Substitutions in a nanobody against a DUF306 domain-containing protein

The target is a DUF306 domain-containing protein from unclassified Rhodobacterales, possibly just one domain of it: MFLAALTACDSPSLRMHGANRQVVEVGGSLFAVHWRGDEVEIYRTSIELSPSMSLTFAKATRAVEIATGCRVENGSLGGDVALMTARLECPGA
The binder is a nanobody, a single antibody domain, and it starts as: QVQLQESGGGLVQAGGSLRLSCAASGSTSSISDMGWYRQAPGKLRELVAAIFSDGSTWYADSVKGRFTISRDNAKNTVYLQMNSLKAEDTAVYYCNALEKEDGEEYEYWGQGTQVTVSS

A model of the two together, with the target as the first chain:
């Protein structure tokens, strides 16, 4: 009798297969930054209770700048405290 | 418990400068992130600048290059140096601090200080 291992291959991080990925720590928070072209997904991977959305978004913006060398396009950062999305403005693009 | 007291607000002409101070008192050893928010009439409160526990900083795009946040850990005080002020900077400015204690995070707010920029 074989039980096939059930895998969750379609997690949000797996949808960015082949994308660039970097983990960045900002102010004690950890972010997994995934980007391809001008699109970025940011996962907060550190354990934090009752996080402030404003501070989490500020830290994530710094994490994206550190990881990618690009700015976050003004007004493009969205999502929630665990999963954020944004668009990049990269020098020389 | 942590208590925050802002000072340094007031009336200033456009192009001028102000320095806001926020002194933290009480059990301040567990304070991690600190920041400044502002709220203009009819608008939502927005984060303007933050200084994180690792000393890194963040600024809203509308204030980059004009505002500087800094912290004096010996005095448990955070500052916001505001230069080249514009009418749109008029708001009540609130100091905010996070405290991390025993795996819990607590958020504290000051009473706010009015900044008015006349044209």
């Amino acid at each position: 009798m074989f039980l096939a291992a059930l895998t969750a291959c379609d997690s949000p991080s797996l949808r960015m297969h082949g994308a660039n990925r970097q983990v960045v720590e900002v102010g004690g928070s950890l972010f997994a930054v995934h980007w391809r072209g001008d699109e970025v997904e940011i996962y907060r991977t550190s354990i934090e209770l009752s996080p402030s959305m404003s501070l989490t978004f500020a830290k994530a913006t710094r994490a994206v700048e550190i990881a990618t060398g690009c700015r976050v396009e003004n007004g493009s950062l969205g999502g929630d405290v665990a999963l954020m999305t944004a668009r990049l403005e990269c020098p020389g693009a | 418990q942590v208590q925050l007291q802002e000072s340094g607000g007031g009336l200033v002409q456009a192009g001028g400068s102000l320095r806001l101070s926020c002194a933290a008192s009480g059990s301040t050893s567990s304070i991690s992130d600190m920041g400044w928010y502002r709220q203009a009439p009819g608008k939502l409160r927005e984060l303007v600048a933050a200084i994180f526990s690792d000393g890194s900083t963040w600024y809203a795009d509308s204030v980059k290059g004009r505002f500087t946040i800094s912290r004096d850990n010996a005095k448990n005080t955070v500052y916001l140096q505001m230069n080249s002020l514009k009418a749109e900077d008029t708001a009540v400015y609130y100091c905010n601090a996070l405290e991390k204690e025993d795996g819990e995070e607590y958020e504290y707010w000051g009473q706010g200080t009015q900044v008015t920029v006349s044209s």

Residues are numbered sequentially along each chain shown, not by an antibody scheme. Everything here, structures and binding outcomes alike, comes from computer models, so nothing below should be taken as a laboratory result.

The modelled site on the target combines a helix, carrying Ser54, Leu55, Ala58, Lys59 and Thr61, with a strand and loop around Val26, Gly27 and Gly28, and a second loop around Glu48 and Leu49. It is part greasy, part charged. In the starting binder, CDR1 residue Asp33 forms a salt bridge with target Lys59. In CDR2, Phe52 lies across Val26, Gly27, Ala58 and Lys59, Asp54 hydrogen-bonds to the backbone of Gly27, and Trp58 covers Ala58 and Thr61. Framework Leu47 rests on Ser54 and Leu55, framework Asp61 on Asn74, and CDR3 residue Leu98 on Leu55. One possible weakness is binder Glu105, which sits near target Glu48, a residue of the same charge. Each variant below is built on the parent, meaning the best design so far.

Q: Binder Ser53, in CDR2, only grazes target Gly27 and Gly28. Could you say whether Ser53Lys is a favourable change for binding the target?

A: No, it is predicted to be unfavourable, and the parent stays as it was. The model finds no trustworthy placement for the variant, so Lys53 has no contacts worth reading. A likely reason is that Lys brings length and a positive charge to two glycines that offer no charge to pair with.

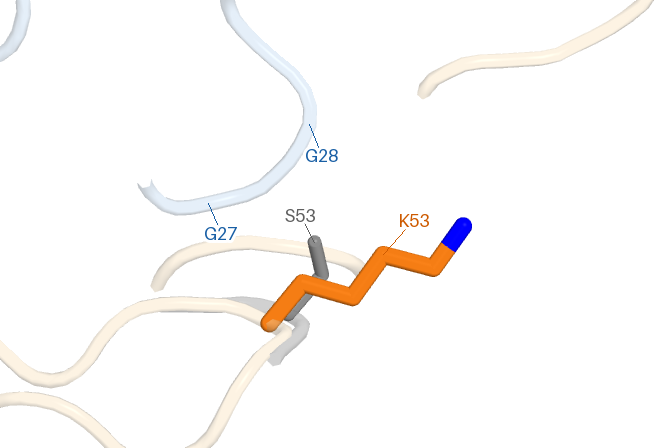
Close-up of Ser53Lys, with the old side chain gray, the new one orange and target residues Gly27 and Gly28 blue. Throughout, dashed lines are the polar contacts of just the one model drawn; only those that persist from model to model count as bonds in the text.

Q: Three substitutions come together here. Ser53 grazes target Gly27 and Gly28, while in CDR3 Leu98 rests on Leu55 and Gly103 just reaches Leu49. Is Ser53Gly/Leu98Gly/Gly103Asp likely to be harmful to binding?

A: Yes, likely harmful by the model's estimate, and the parent is kept. The variant's position on the target is too uncertain to give new contacts. Gly98 has no side chain to lay against Leu55, which may contribute, but the three changes cannot be separated.

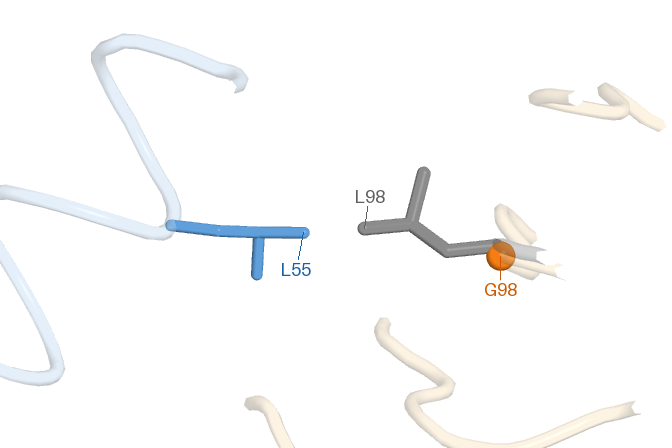
Close-up of Leu98Gly, the variant laid onto the parent's pose, with target residue Leu55.

Q: CDR2 residue Phe52 covers target Val26, Gly27, Ala58 and Lys59, and its neighbour Trp58 covers Ala58 and Thr61. Say we engineered Phe52Ile/Trp58Phe into the binder. Gain, loss, or no real change in binding?

A: A predicted loss, so neither substitution is carried forward. No reliable bound arrangement emerges for Ile52 or Phe58. Both new side chains are smaller than the old ones, so the pair probably covers less of the target, though the model does not say which substitution matters more.

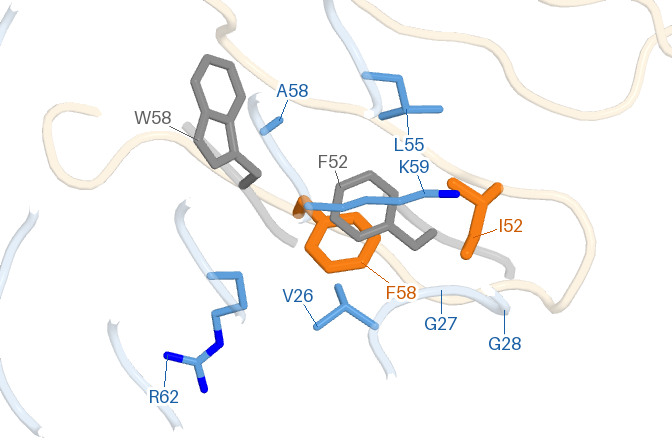
Close-up of Phe52Ile/Trp58Phe, with target residues Val26, Gly27, Gly28, Leu55, Ala58, Lys59 and Arg62.

Q: Asp54, in CDR2, touches target Gly27 and hydrogen-bonds to its backbone. Is the Asp54Glu variant worse at binding than the parent?

A: Yes, it is expected to be worse, and Asp54 stays. The model cannot settle how the variant sits, so the fate of the hydrogen bond is unknown. Glu keeps the negative charge and differs by being longer, which suggests that length matters at this position.

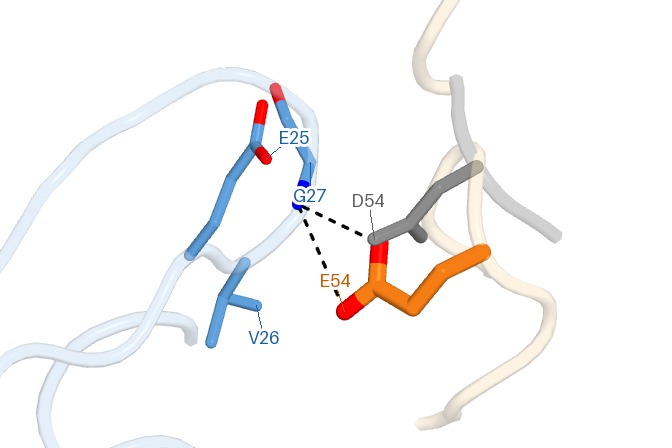
Close-up of Asp54Glu, with target residues Glu25, Val26 and Gly27.

Q: Phe52 is changed again, along with two CDR3 residues: Asn96, which grazes target Leu55, and Glu107, which has no lasting contact with the target. Could you say whether Phe52Val/Asn96Gln/Glu107Pro is a favourable change?

A: No, the prediction is unfavourable, and the parent is unchanged. Once more the modelled complex is too uncertain to read. Val is smaller than Phe and not aromatic, so poorer cover over Val26 and Ala58 is a plausible cause, but the other two substitutions may share the blame.

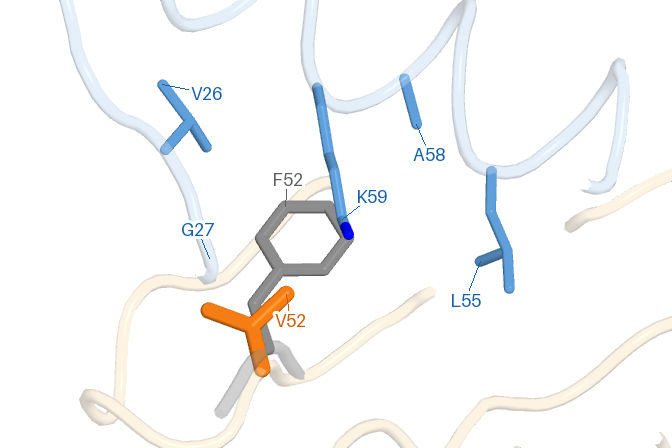
Close-up of Phe52Val, the variant laid onto the parent's pose, with target residues Val26, Gly27, Leu55, Ala58 and Lys59.

Q: This variant alters two acidic residues of the binder. Asp33 forms the salt bridge with target Lys59, and Asp54 hydrogen-bonds to the backbone of Gly27. Is Asp33Leu/Asp54Tyr likely to be harmful to binding?

A: Yes, likely harmful according to the model, and both Asp residues remain. The variant has no dependable pose. Leu is uncharged and cannot form a salt bridge with Lys59, which probably hurts, although Asp54Tyr could be responsible for some or all of the loss.

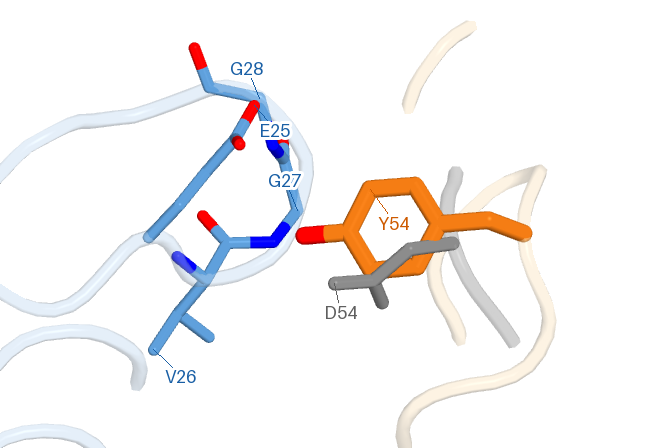
Close-up of Asp54Tyr, the variant laid onto the parent's pose, with target residues Glu25, Val26, Gly27 and Gly28.

Q: Back to Ser53, the small CDR2 residue that brushes target Gly27 and Gly28. Say we engineered Ser53Asn into the binder. Gain, loss, or no real change?

A: A predicted loss, and the parent keeps Ser53. The model gives no firm placement for Asn53. Asn is polar and uncharged, as Ser is, and the original contact was slight, so the contacts do not explain this result.

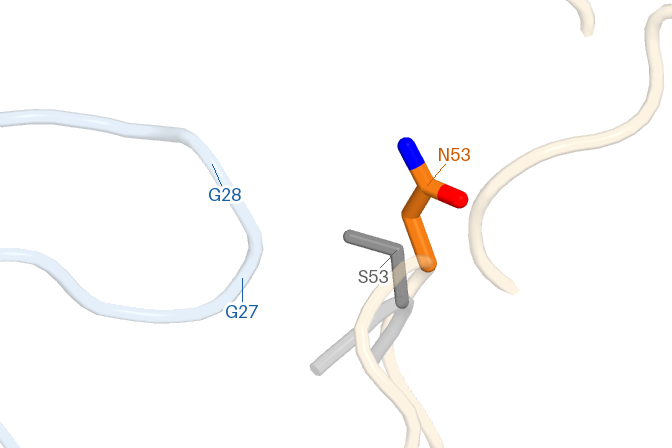
Close-up of Ser53Asn, with target residues Gly27 and Gly28.

Q: Phe52 lies over target Val26, Gly27, Ala58 and Lys59, and Asp54 hydrogen-bonds to the backbone of Gly27. Is the Phe52Tyr/Asp54Thr variant worse at binding than the parent?

A: Yes, it is modelled as worse, and the parent stands. Neither new residue can be placed with confidence. Tyr stays aromatic but adds a polar hydroxyl group, which may suit a partly greasy patch less well. Asp54Thr changes at the same time, so the cause stays open.

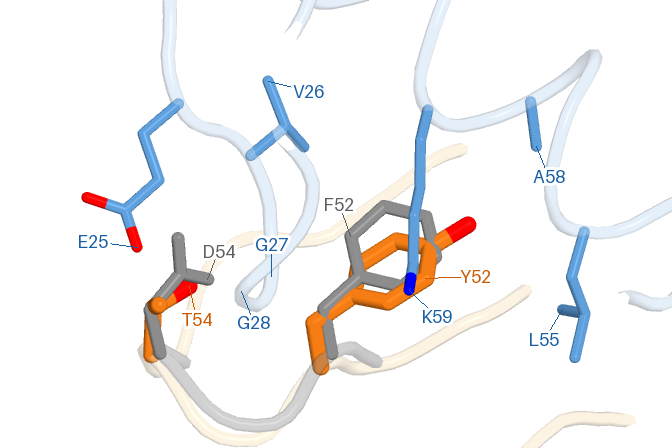
Close-up of Phe52Tyr/Asp54Thr, the variant laid onto the parent's pose, with target residues Glu25, Val26, Gly27, Gly28, Leu55, Ala58 and Lys59.

Q: Three neighbours in CDR2 change at once: Phe52 with its broad contact, Ser53 with its slight one, and Asp54 with its hydrogen bond to the target's Gly27 backbone. Could you say whether Phe52Pro/Ser53Val/Asp54Arg is a favourable change?

A: Neutral, by prediction: neither favourable nor harmful, so the parent is retained. The binder now sits differently on the target. Pro52 just reaches target His17, while Val53 and Arg54 hold nothing steadily. Because the pose differs, the similar outcome does not show that these residues suit the original site.

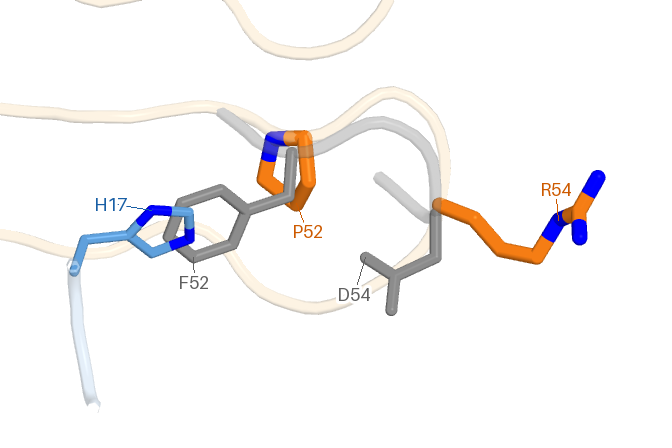
Close-up of Phe52Pro/Asp54Arg, the old binder laid onto the new pose, with target residue His17.

Q: In CDR3, Leu98 rests on target Leu55 and Gly103 just reaches Leu49. Is Leu98Pro/Gly103Asn likely to be harmful to binding?

A: No, likely beneficial, with a large predicted improvement. This variant becomes the parent, carrying Pro98 and Asn103. Pro98 still rests on Leu55, and Asn103 has no lasting contact. Elsewhere, framework Tyr37 gains a hydrogen bond to target Ser54, which may help, but the contacts account for only part of so large a gain, and the two substitutions are not separated.

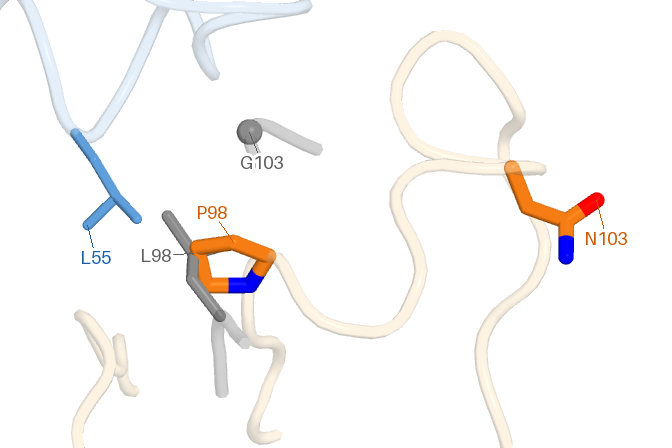
Close-up of Leu98Pro/Gly103Asn, with target residue Leu55.

Q: Asp33 holds its salt bridge with target Lys59, and CDR3 residue Glu104 lightly touches Ser50. Say we engineered Asp33Glu/Glu104Lys into the new parent. Gain, loss, or no real change?

A: A large predicted loss, so both residues revert. Yet Glu33 keeps the salt bridge with Lys59 and also touches Leu55, Lys104 still brushes Ser50, and framework Lys64 gains a salt bridge with target Glu65. The contacts do not explain the result, which is a reminder that a longer contact list need not mean a better predicted binder.

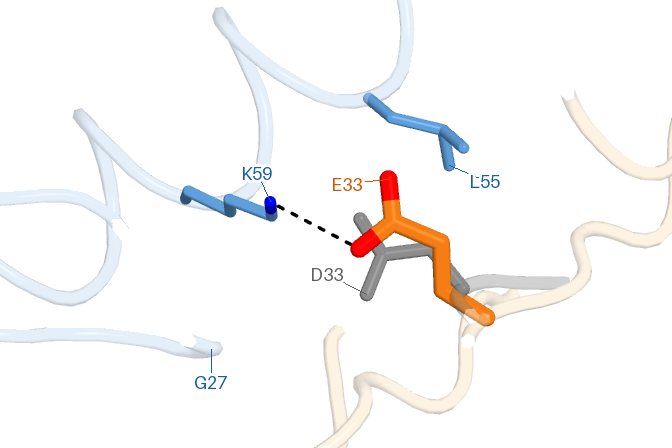
Close-up of Asp33Glu, with target residues Gly27, Leu55 and Lys59.

Q: Phe52 still covers target Val26, Gly27, Ala58 and Lys59, and Glu104 brushes Ser50. Is the Phe52Tyr/Glu104Tyr variant worse at binding than the parent?

A: Yes, the model puts it far behind, and the parent is unchanged. The bound arrangement is again unreliable. The added hydroxyl of Tyr52 may be unwelcome in the patch Phe52 fills, but Glu104Tyr could equally contribute.

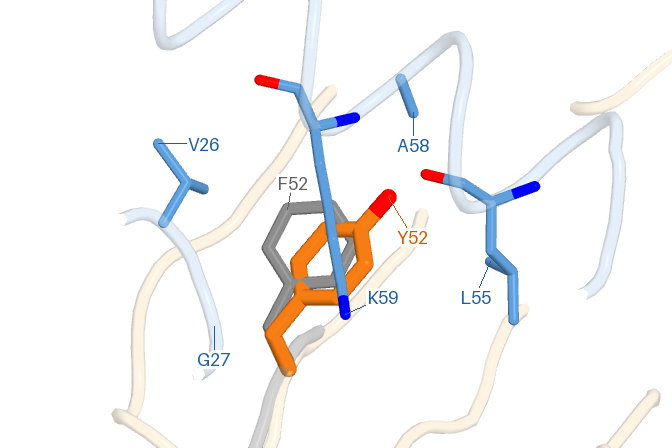
Close-up of Phe52Tyr, the variant laid onto the parent's pose, with target residues Val26, Gly27, Leu55, Ala58 and Lys59.

Q: In the current parent, CDR2 residue Trp58 covers target Ala58, Thr61 and Arg62. Could you say whether Trp58Thr, on its own, is a favourable change?

A: No, it is predicted to be unfavourable, and Trp58 stays. Thr58 touches only Arg62, and the binder shifts. Asp33 now meets Leu55, Leu47 trades Ser54 and Leu55 for Ala58, and Tyr37 bonds to the backbone of Ser54. These rearrangements do not appear to make up for replacing a large aromatic side chain with a small one.

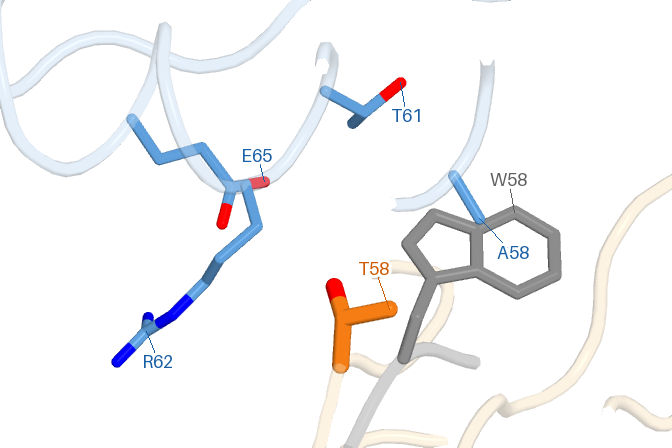
Close-up of Trp58Thr, with target residues Ala58, Thr61, Arg62 and Glu65.

Q: Ser56, also in CDR2, barely reaches target Val26 and Gly27. Is Ser56Met likely to be harmful to binding?

A: No, likely beneficial, and by a large predicted margin. Met56 joins Pro98 and Asn103 in the parent. It now rests on Val26, Arg62 and Ile66. The probable reason is that a long, greasy side chain can cover nonpolar Val26 and Ile66, which a short, polar Ser could not.

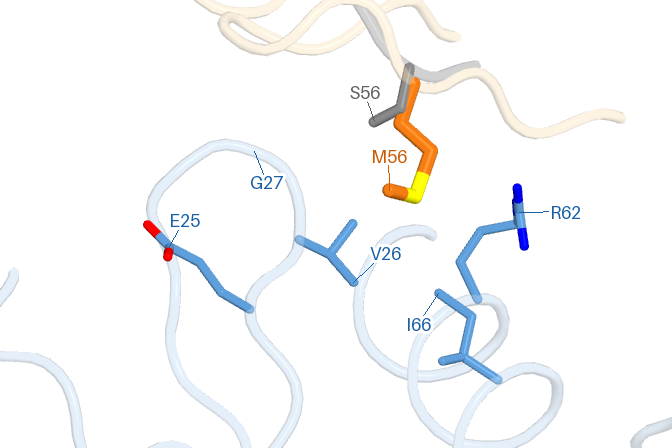
Close-up of Ser56Met, with target residues Glu25, Val26, Gly27, Arg62 and Ile66.

Q: In this parent, CDR3 residue Glu104 has no lasting contact with the target. Say we engineered Glu104Arg into the binder. Gain, loss, or no real change?

A: No real change is predicted, so the parent keeps Glu104. Arg104 makes no steady contact either. Even a reversal of charge seems to matter little where the side chain is not engaged.

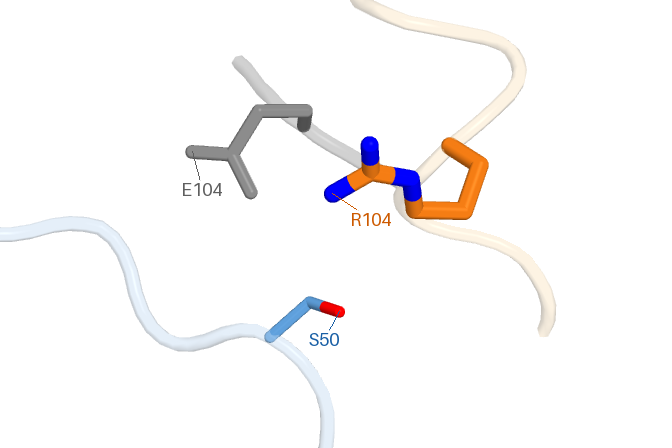
Close-up of Glu104Arg, the old binder laid onto the new pose, with target residue Ser50.

Q: Asp33 pairs with target Lys59, Phe52 covers its usual patch, and CDR3 residue Tyr106 has no steady contact with the target. Is the Asp33Glu/Phe52Tyr/Tyr106Gly variant worse at binding than the parent?

A: Yes, far worse by prediction, and all three residues stay as they were. The variant cannot be placed reliably. Glu33 keeps the negative charge, so a lost charge cannot be the cause. The polar hydroxyl of Tyr52 is one candidate, but the three substitutions cannot be told apart.

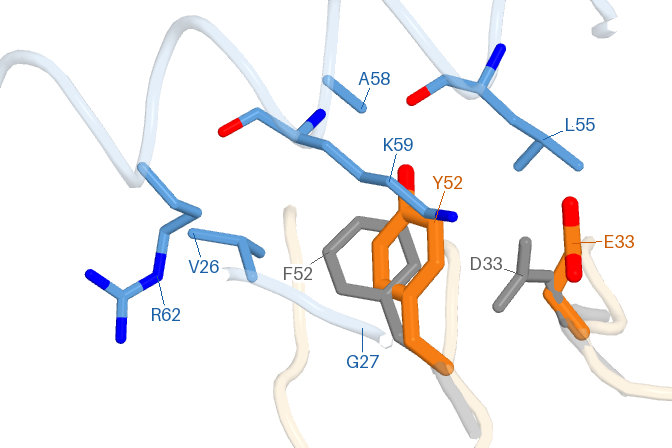
Close-up of Phe52Tyr/Asp33Glu, the variant laid onto the parent's pose, with target residues Val26, Gly27, Leu55, Ala58, Lys59 and Arg62.

Q: Ser53 now hydrogen-bonds to the backbone of target Gly27, Pro98 rests on Leu55, and Glu105 has no steady contact. Could you say whether Ser53Thr/Pro98Ile/Glu105Asp is a favourable change?

A: Yes, favourable, with a plain predicted gain, and all three substitutions join the parent. Thr53 rests on Gly27, and Ile98 stays on Leu55, a sensible match of two greasy side chains. Asp105 touches Pro51 but lies near like-charged Glu48. Tyr37 now rests on Ser54 instead of hydrogen-bonding to it. Which substitution brings the gain is unknown.

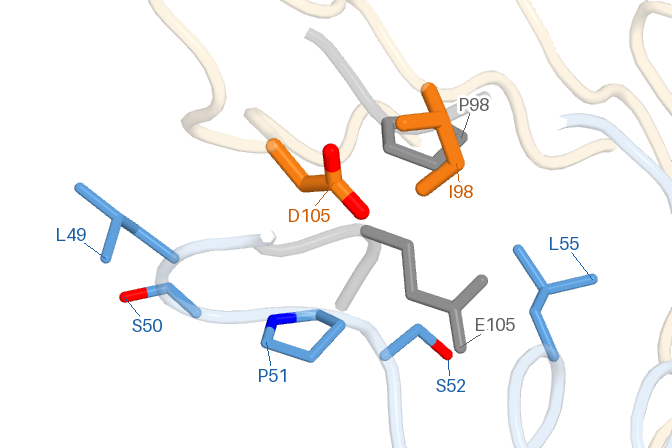
Close-up of Glu105Asp/Pro98Ile, the old binder laid onto the new pose, with target residues Leu49, Ser50, Pro51, Ser52 and Leu55.

Q: Three CDR2 residues change together: Phe52 on target Val26, Gly27, Ala58 and Lys59, Met56 on Val26, Arg62 and Ile66, and Trp58 on Ala58, Thr61 and Arg62. Is Phe52Leu/Met56Gly/Trp58Phe likely to be harmful to binding?

A: Yes, likely harmful, with a large predicted loss, and the parent is kept. No dependable pose remains. All three side chains shrink, and Gly56 has none at all, so lost cover over the greasy part of the site is the likely cause, with the shares unknown.

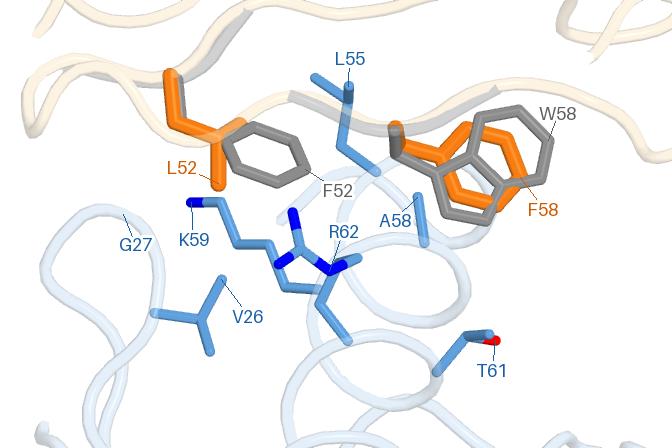
Close-up of Phe52Leu/Trp58Phe, the variant laid onto the parent's pose, with target residues Val26, Gly27, Leu55, Ala58, Lys59, Thr61 and Arg62.

The best design overall is therefore the last parent, which carries Ser53Thr, Ser56Met, Leu98Ile, Gly103Asn and Glu105Asp relative to the start: QVQLQESGGGLVQAGGSLRLSCAASGSTSSISDMGWYRQAPGKLRELVAAIFTDGMTWYADSVKGRFTISRDNAKNTVYLQMNSLKAEDTAVYYCNAIEKEDNEDYEYWGQGTQVTVSS

It is predicted to bind far better than the starting design, and its modelled interface is a confident one. Besides the contacts already described, Asp61 forms a salt bridge with target Arg71 and Lys64 one with Glu65. The backbones of Thr57 and Asn103 hydrogen-bond to Arg62 and Leu49 respectively.

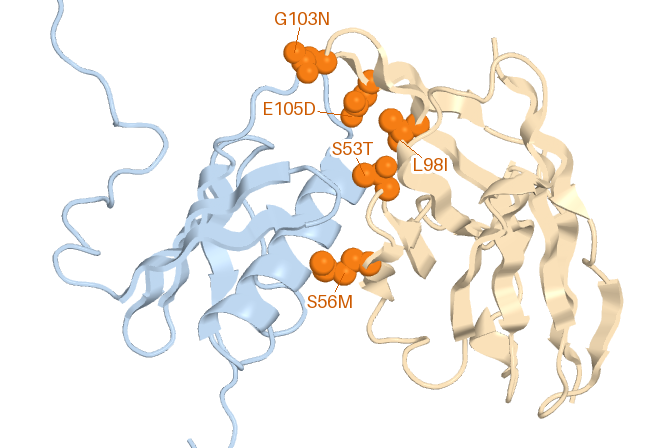
The whole final complex, target pale blue and binder pale orange, with the side chains that differ from the start as orange spheres.

What does this target want from a binder? The predictions favor a greasy, well-filled CDR2. Position 56 gives the clearest lesson, since Met alone brings a large predicted gain by covering Val26 and Ile66. Position 58 favors a large aromatic Trp, as Thr alone is predicted to weaken binding. Position 52 seems to want Phe: Ile, Val, Leu and Tyr all appear in losing variants, though always in company, and Pro appears only in a changed pose. Position 54 favors Asp beside Gly27, where even Glu is predicted to be worse. At 53, avoid Lys and Asn, while Thr is acceptable at least within its winning trio. At 33, keep Asp facing Lys59. Leu and Glu both appear only in losing combinations, and Glu loses even where the salt bridge survives. Position 98 favors a nonpolar side chain on Leu55, with Leu, Pro and Ile all serving and Gly suspect. Asn at 103 and Asp at 105 come with gains but are untested alone, and the negative charge at 105 near Glu48 remains a possible weakness. Position 104 tolerates Arg, so it looks like a less promising place to seek improvement.